User: The target is a nuclear transport factor 2 family protein from Cyanophyceae.

Target sequence: MVPKDMLEHTTVSIEGVDNATVIRYMDDMNANDFDALIELFAPDGAMHPPFQKPIVGKEAILQFLQEDCKNLKVVPESGVEEPAEEGFEQFRVKGKVYSPWLNAWVNVAWRFSLNLEGKISLVAIEVIASPKELLKFVS

Starting minibinder sequence: SERAFRAALKVLFSPDKDARKLLKKLVRKQLKGKLSEEILEEEVEKFRKKNKDDPDAEEYAADLKEYGRELMAQ

Structure prediction before any mutation:
């Protein structure tokens, strides 16, 4: 097994976004280090997975990560900082996620809202797929 | 329609294996020209009966019915 510190070669680089919290979210997700990942969230932070209601609070989010995100691979590619309400930073990041359930790469967008302490207040995930891609996934 | 397509995506990304299997079955039947309203209702009802103890099954059944009707309307 490759030691965890040797996995830093897989540290993500996101064109247009150098925010430490966003980068650590992706790295911790890829490492399946959900204990580290949950520390990036504000105490009342939320995760909004595709097609589900938001999951609010670190305990609920950690359970979701452990049950539904194991062995996902995330490849963020590019992003931008977006206008945000006073007291927040907002980033939109596009990239790909490998889904073990589909055995396929899926295009996604993440939207991160960070508070003044740099903690995640909300991360919403949107699937970007066409009707043609849907048919490919189910054939 | 956009709503029907998003309903299919919701099923596809759900943890429910039976719902995903039914989605695949409906698409395959439509591609073979074998999907009808009667077959759609029959398959969705089979899914409901098999999954009567799952609190999410009614929502998936509605999603699959909506998408099946969209497939036939093509």
């Amino acid at each position: 097994m490759v030691p965890k510190d040797m996995l830093e070669h897989t540290t993500v680089s996101i064109e247009g976004v150098d925010n430490a919290t966003v980068i650590r979210y992706m790295d911790d997700m890829n490492a399946n280090d959900f204990d580290a990942l949950i520390e990036l969230f504000a105490p009342d932070g939320a995760m909004h997975p595709p097609f589900q209601k938001p999951i609010v609070g670190k305990e609920a989010i950690l359970q979701f990560l452990q049950e539904d995100c194991k062995n996902l691979k995330v490849v963020p590619e590019s992003g931008v900082e977006e206008p945000a309400e006073e007291g927040f930073e907002q980033f939109r990041v596009k990239g790909k996620v490998y889904s073990p359930w589909l055995n396929a790469w899926v295009n996604v967008a993440w939207r991160f809202s960070l508070n003044l302490e740099g903690k995640i207040s909300l991360v919403a995930i949107e699937v970007i797929a066409s009707p043609k891609e849907l048919l490919k996934f189910v054939s | 329609s956009e709503r029907a397509f998003r309903a299919a995506l919701k099923v596809l990304f759900s943890p429910d294996k039976d719902a995903r299997k039914l989605l695949k079955k409906l698409v395959r039947k439509q591609l073979k020209g074998k999907l009808s309203e009667e077959i759609l209702e029959e398959e969705v009802e089979k899914f409901r009966k098999k999954n009567k103890d799952d609190p999410d099954a009614e929502e998936y059944a509605a999603d699959l019915k909506e998408y099946g009707r969209e497939l036939m309307a093509q």

Advisor: Every structure described here, and every gain, loss or lack of change in binding, is a computational estimate rather than a measurement.

User: The first trial is S14->N, in a binder loop where the serine only grazes target W101. What happens?

Advisor: The variant is predicted to bind far worse than the starting design, which remains the incumbent. No reliable bound structure emerges. So faint a contact doesn't explain the loss, though serine may help shape the loop.

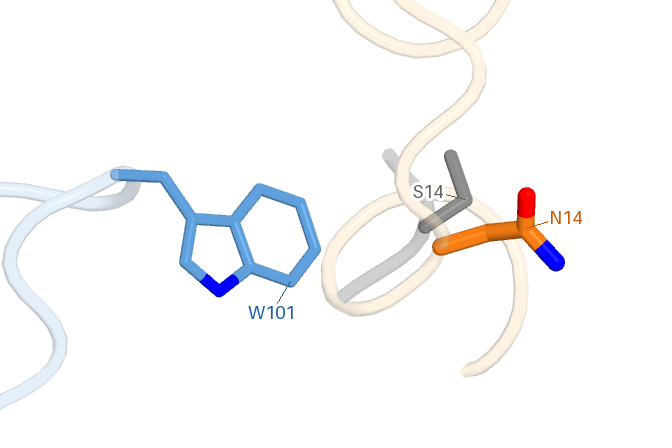
Binder S14->N near target W101, with the old side chain gray, the new one orange and target residues blue. These views use one predicted model apiece and draw its polar contacts as dashes; a bond that most other predictions lack is treated as absent in the text.

User: Binder L9, in helix 1, rests against target F51 and L134. What about L9->N?

Advisor: It underperforms badly in silico and cannot be placed confidently on the target. A polar amide is probably a poor substitute for leucine between two hydrophobic side chains.

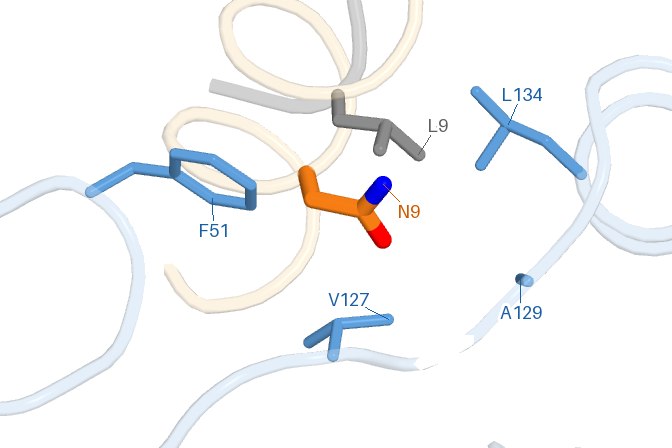
Binder L9->N with target F51, V127, A129 and L134.

User: In the same helix, F5 touches target A129, S130, P131 and L134. How does F5->H fare?

Advisor: It is a better predicted binder and becomes the incumbent. H5 still lies against S130, P131 and L134, and forms a hydrogen bond to the backbone of A129. Histidine likely suits this spot because it keeps a flat ring while offering a polar partner to the target's loop.

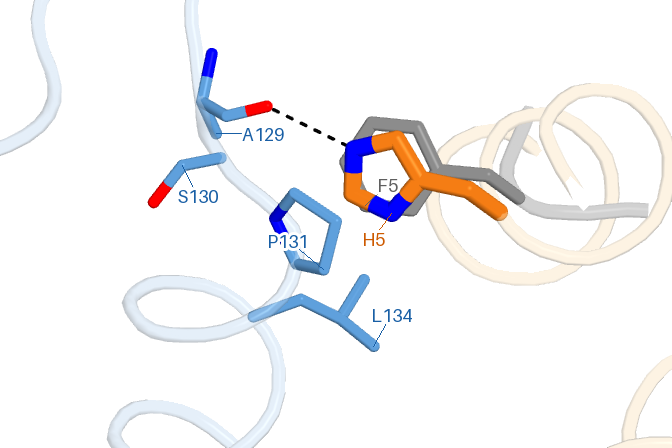
Binder F5->H with target A129, S130, P131 and L134.

User: With H5 in place, what does L9->D do to the leucine's contact with target F51 and L134?

Advisor: The design is predicted to bind much worse, and no dependable complex is found. Burying a charge against hydrophobic residues is costly, which is the likely trouble.

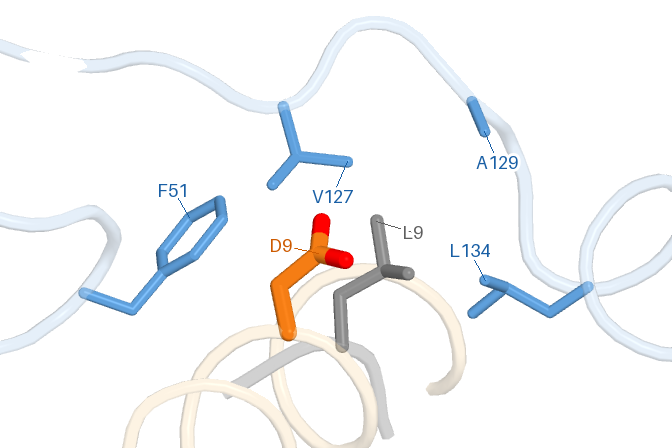
Binder L9->D with target F51, V127, A129 and L134.

User: Binder Y67, in helix 4, leans on target L134. And Y67->F?

Advisor: That makes a far poorer predicted binder, with its placement left uncertain. Only a hydroxyl is removed, and it had no modelled hydrogen bond to the target, so the contacts leave this unexplained.

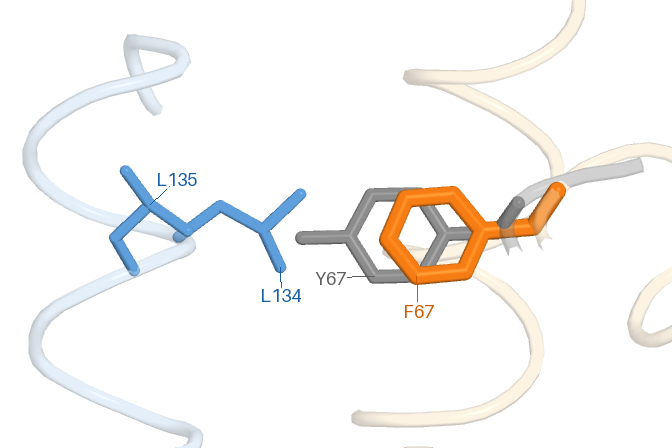
Binder Y67->F with target L134 and L135.

User: Binder A8, in helix 1, also meets target L134. What comes of A8->L?

Advisor: In silico it underperforms by a wide margin, without a trustworthy binding mode. There may be too little room for leucine where the helix approaches the target.

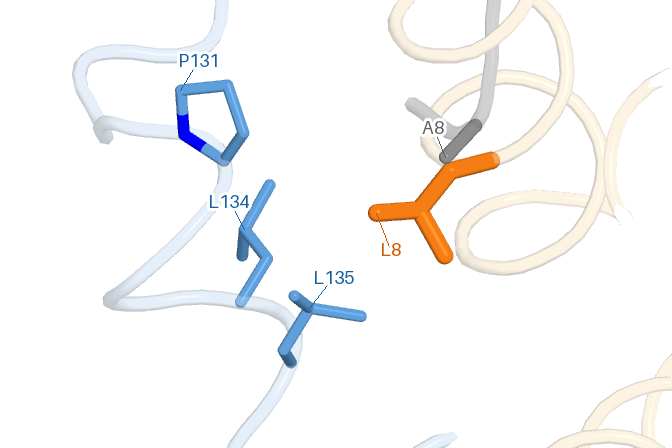
Binder A8->L with target P131, L134 and L135.

User: In the incumbent, loop residue P15 sits against target Q52. What about P15->R?

Advisor: This outperforms the incumbent in silico and replaces it. R15 forms a salt bridge with target D68 and touches W101. Elsewhere, binder L9 gains contact with target A129, while binder L12 loses V138. The charge pairing is the probable benefit, since a long, positive side chain can reach an acidic residue that proline cannot.

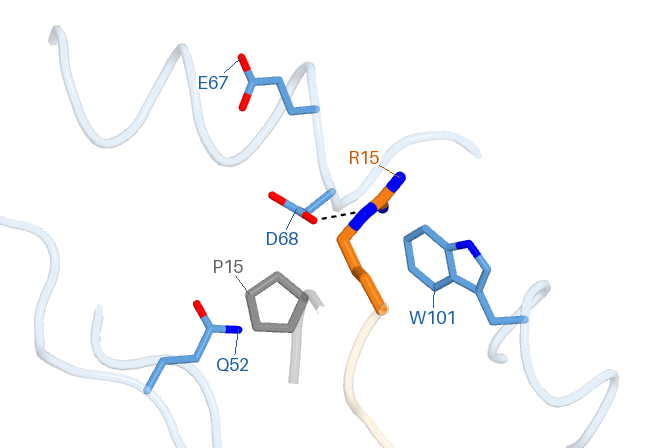
Binder P15->R with target Q52, E67, D68 and W101.

User: Binder Y67 now only brushes target L134 and L135. How does Y67->F do in this background?

Advisor: Again it is predicted to bind far worse. F67 packs against L134 and binder L12 regains target V138, but R15 loses target W101. These small shifts hardly account for so large a drop. Both trials suggest the hydroxyl matters, perhaps within the binder's own fold.

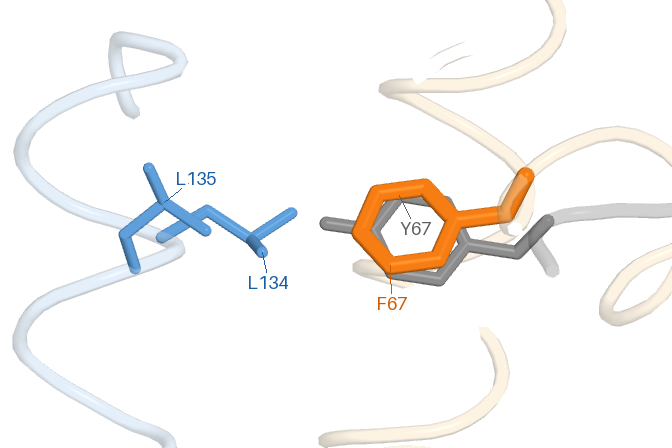
Binder Y67->F with target L134 and L135.

User: Binder R6, in helix 1, lies against target F51. What does R6->Y give?

Advisor: Predicted binding is about the same, so R6 stays. Y6 touches F51 too, and an aromatic ring apparently offers no more here than arginine's long side chain.

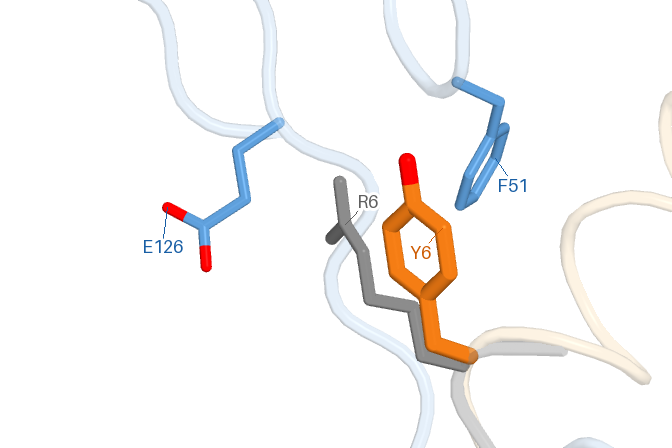
Binder R6->Y with target F51 and E126.

User: In helix 2, binder L23 contacts target V138. What happens with L23->S?

Advisor: The result is a much poorer predicted binder with no convincing docked arrangement. Small, polar serine presumably gives up the hydrophobic contact, and may also loosen the binder's helical packing.

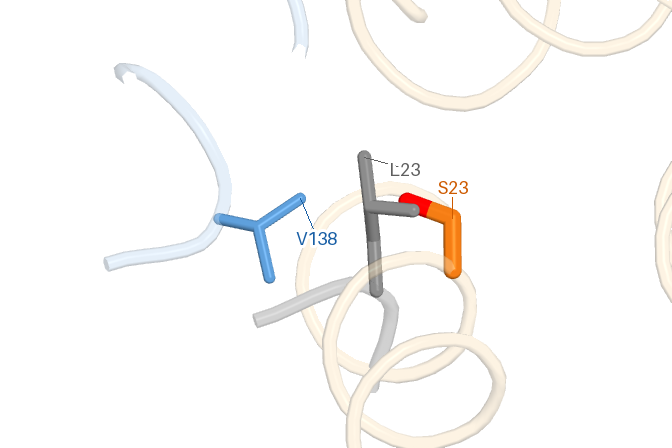
Binder L23->S with target V138.

User: And L23->W, replacing that same leucine against target V138?

Advisor: It too is predicted to bind far worse. W23 reaches target L134, F137 and V138, and binder R28 touches V138 and hydrogen-bonds to its backbone. However, binder A8 loses target L134, and L9 loses A129. The bulky ring may displace helix 1. Together with serine, this suggests the site needs a medium-sized hydrophobic residue.

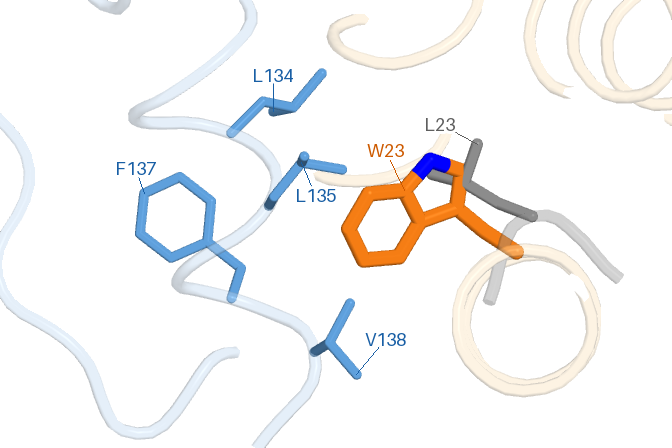
Binder L23->W with target L134, L135, F137 and V138.

User: Binder G68, in helix 4, has no consistent contact with the target. What about G68->L?

Advisor: The design is predicted to bind better, and it becomes the incumbent. L68 makes no lasting target contact either, but the interface shifts. Binder L12 regains target V138, the backbone of F13 hydrogen-bonds to target Q52, and R15 meets target F64. Binder L9, R15 and V27 lose target A129, W101 and L135, respectively. The effect is probably indirect: leucine favors a helix more than glycine does and may firm up the fold.

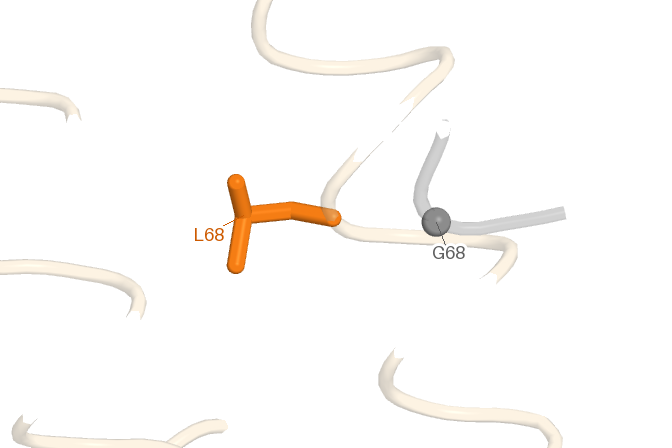
Binder G68->L, with no target residue near enough to be drawn.

User: Back in helix 1, A8 rests on target L134. How does A8->G fare?

Advisor: It outperforms in silico and takes over as the incumbent. G8 scarcely touches L134, but binder L12 now packs against it. Dropping the methyl group may let the helix settle closer. That fits the earlier result with leucine, and suggests space here is tight enough to outweigh glycine's usual cost in a helix.

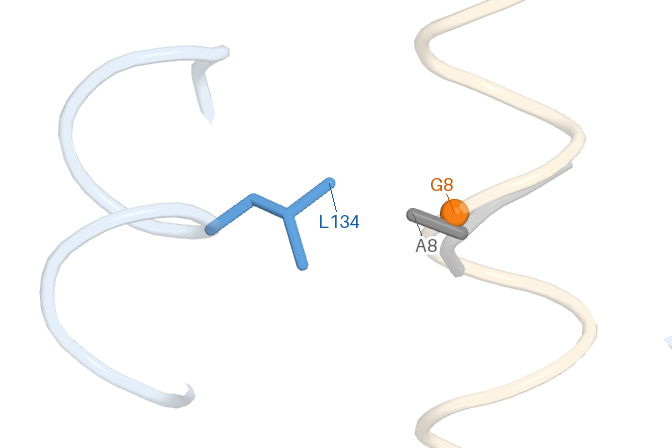
Binder A8->G with target L134.

User: Binder R6 still touches target F51. What does R6->L do?

Advisor: There is no appreciable change in predicted binding, and the incumbent stands. L6 keeps the F51 contact. Since arginine, tyrosine and leucine all serve, the positive charge seems dispensable.

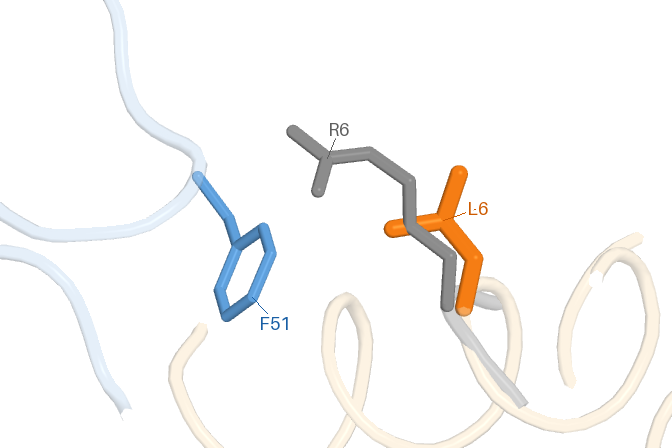
Binder R6->L with target F51.

User: Binder H5 hydrogen-bonds to the backbone of target A129 and lies against S130, P131 and L134. What about H5->N?

Advisor: It is a poorer predicted binder, so H5 is kept. N5 retains the hydrogen bond and the P131 contact but loses S130 and L134, while binder L9 picks up target A129. Phenylalanine offered the ring and asparagine offers the hydrogen bond, so histidine probably does best by supplying both.

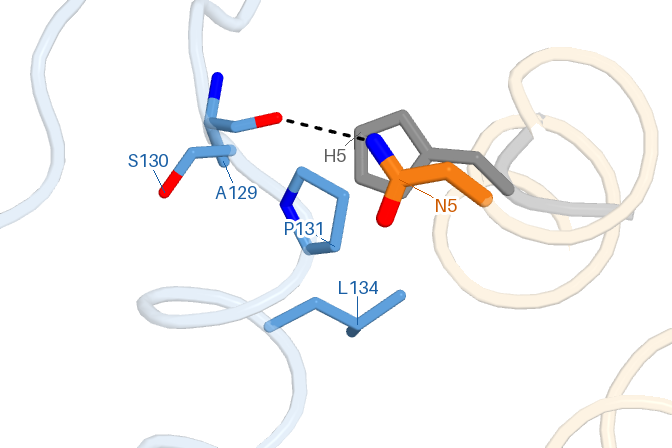
Binder H5->N with target A129, S130, P131 and L134.

User: In helix 2, binder R20 packs against target W101. And R20->L?

Advisor: In silico it performs about as well as the incumbent, which is retained. L20 keeps the W101 contact. Binder K17 and R15 also reach W101, and R15 hydrogen-bonds to the backbone of target D68. Meanwhile R15 loses target Q52 and F64, and L12 loses V138. The gains and losses may simply cancel.

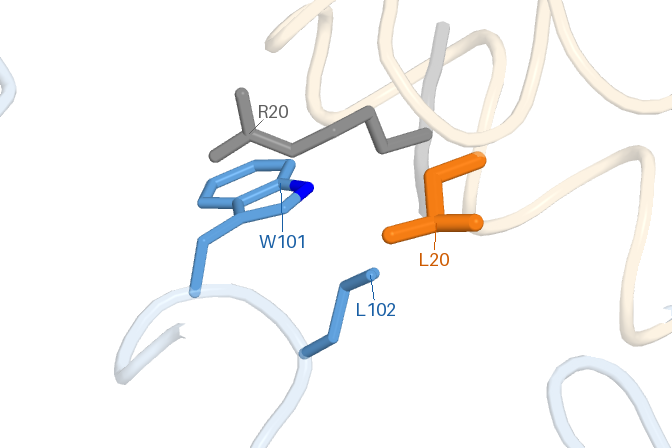
Binder R20->L with target W101 and L102.

User: Binder K10, in helix 1, runs alongside target F51. What happens with K10->W?

Advisor: It underperforms severely in silico, leaving no credible model of the complex. A rigid, bulky ring may not fit where a flexible lysine can lie against F51 and keep its charge in water.

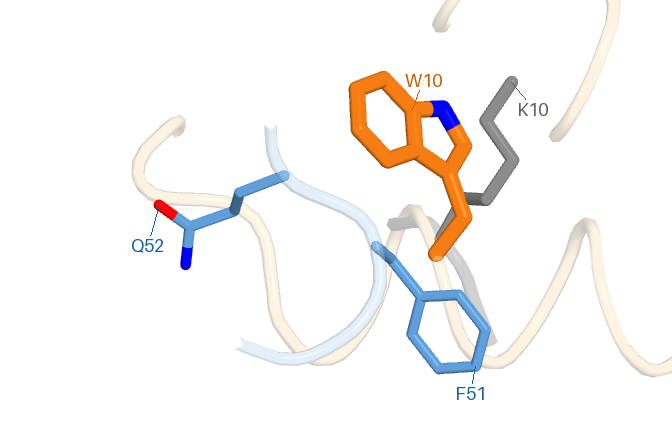
Binder K10->W with target F51 and Q52.

User: What about L9->S, where the leucine still contacts target F51 and L134?

Advisor: It is predicted to bind much worse, with no well-defined position on the target. Asparagine, aspartate and serine all fare this way, which points to a need for hydrophobic packing at this position.

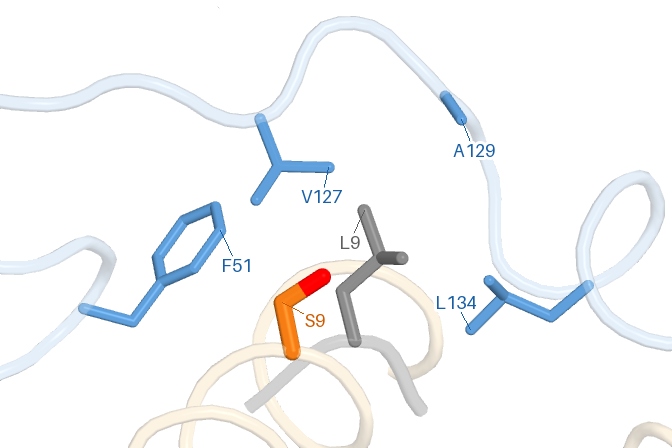
Binder L9->S with target F51, V127, A129 and L134.

User: Which design comes out best overall?

Advisor: The incumbent carrying F5->H, A8->G, P15->R and G68->L. It is predicted to bind far better than the starting design, and its interface is modelled with confidence.

Final sequence: SERAHRAGLKVLFSRDKDARKLLKKLVRKQLKGKLSEEILEEEVEKFRKKNKDDPDAEEYAADLKEYLRELMAQ

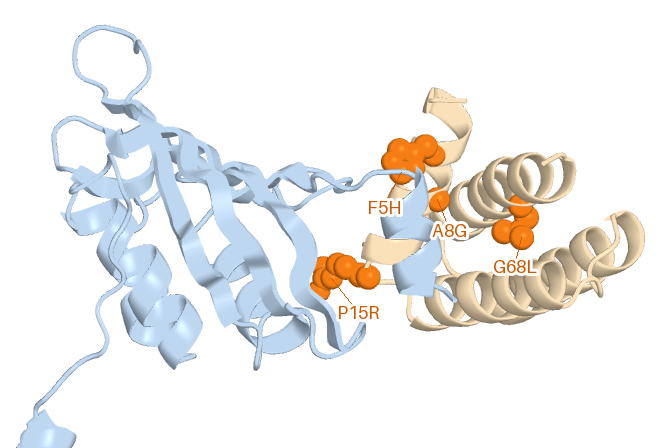
The whole final complex, with the target pale blue, the binder pale orange and side chains that differ from the start as orange spheres.

User: What does this target want from a binder?

Advisor: The predictions favor a hydrophobic core with well-placed polar contacts around it. Helix 1 carries much of that core. Binder L9 packs against target F51 and L134, L12 against W101, L102, L134, F137 and V138, and F13 against F51, L102, V106 and V127, although L12 and F13 are never substituted. In helix 2, position 23 favors a medium-sized hydrophobic side chain against target V138.

Around the core, the predictions favor histidine at binder position 5, combining ring packing with a hydrogen bond to the target's A129 backbone. They also favor arginine at 15, which in the final model forms salt bridges with target E67 and D68. Position 8 does best with glycine beside target L134, and binder position 68 prefers leucine to glycine, probably for structural support. Positions 6 and 20 tolerate the hydrophobic replacements tried.

The predictions argue against polar or charged residues at binder position 9, bulk at 8 and 10, and either a very small or a very large residue at 23. They also favor keeping binder S14 and Y67, for reasons the contacts don't reveal.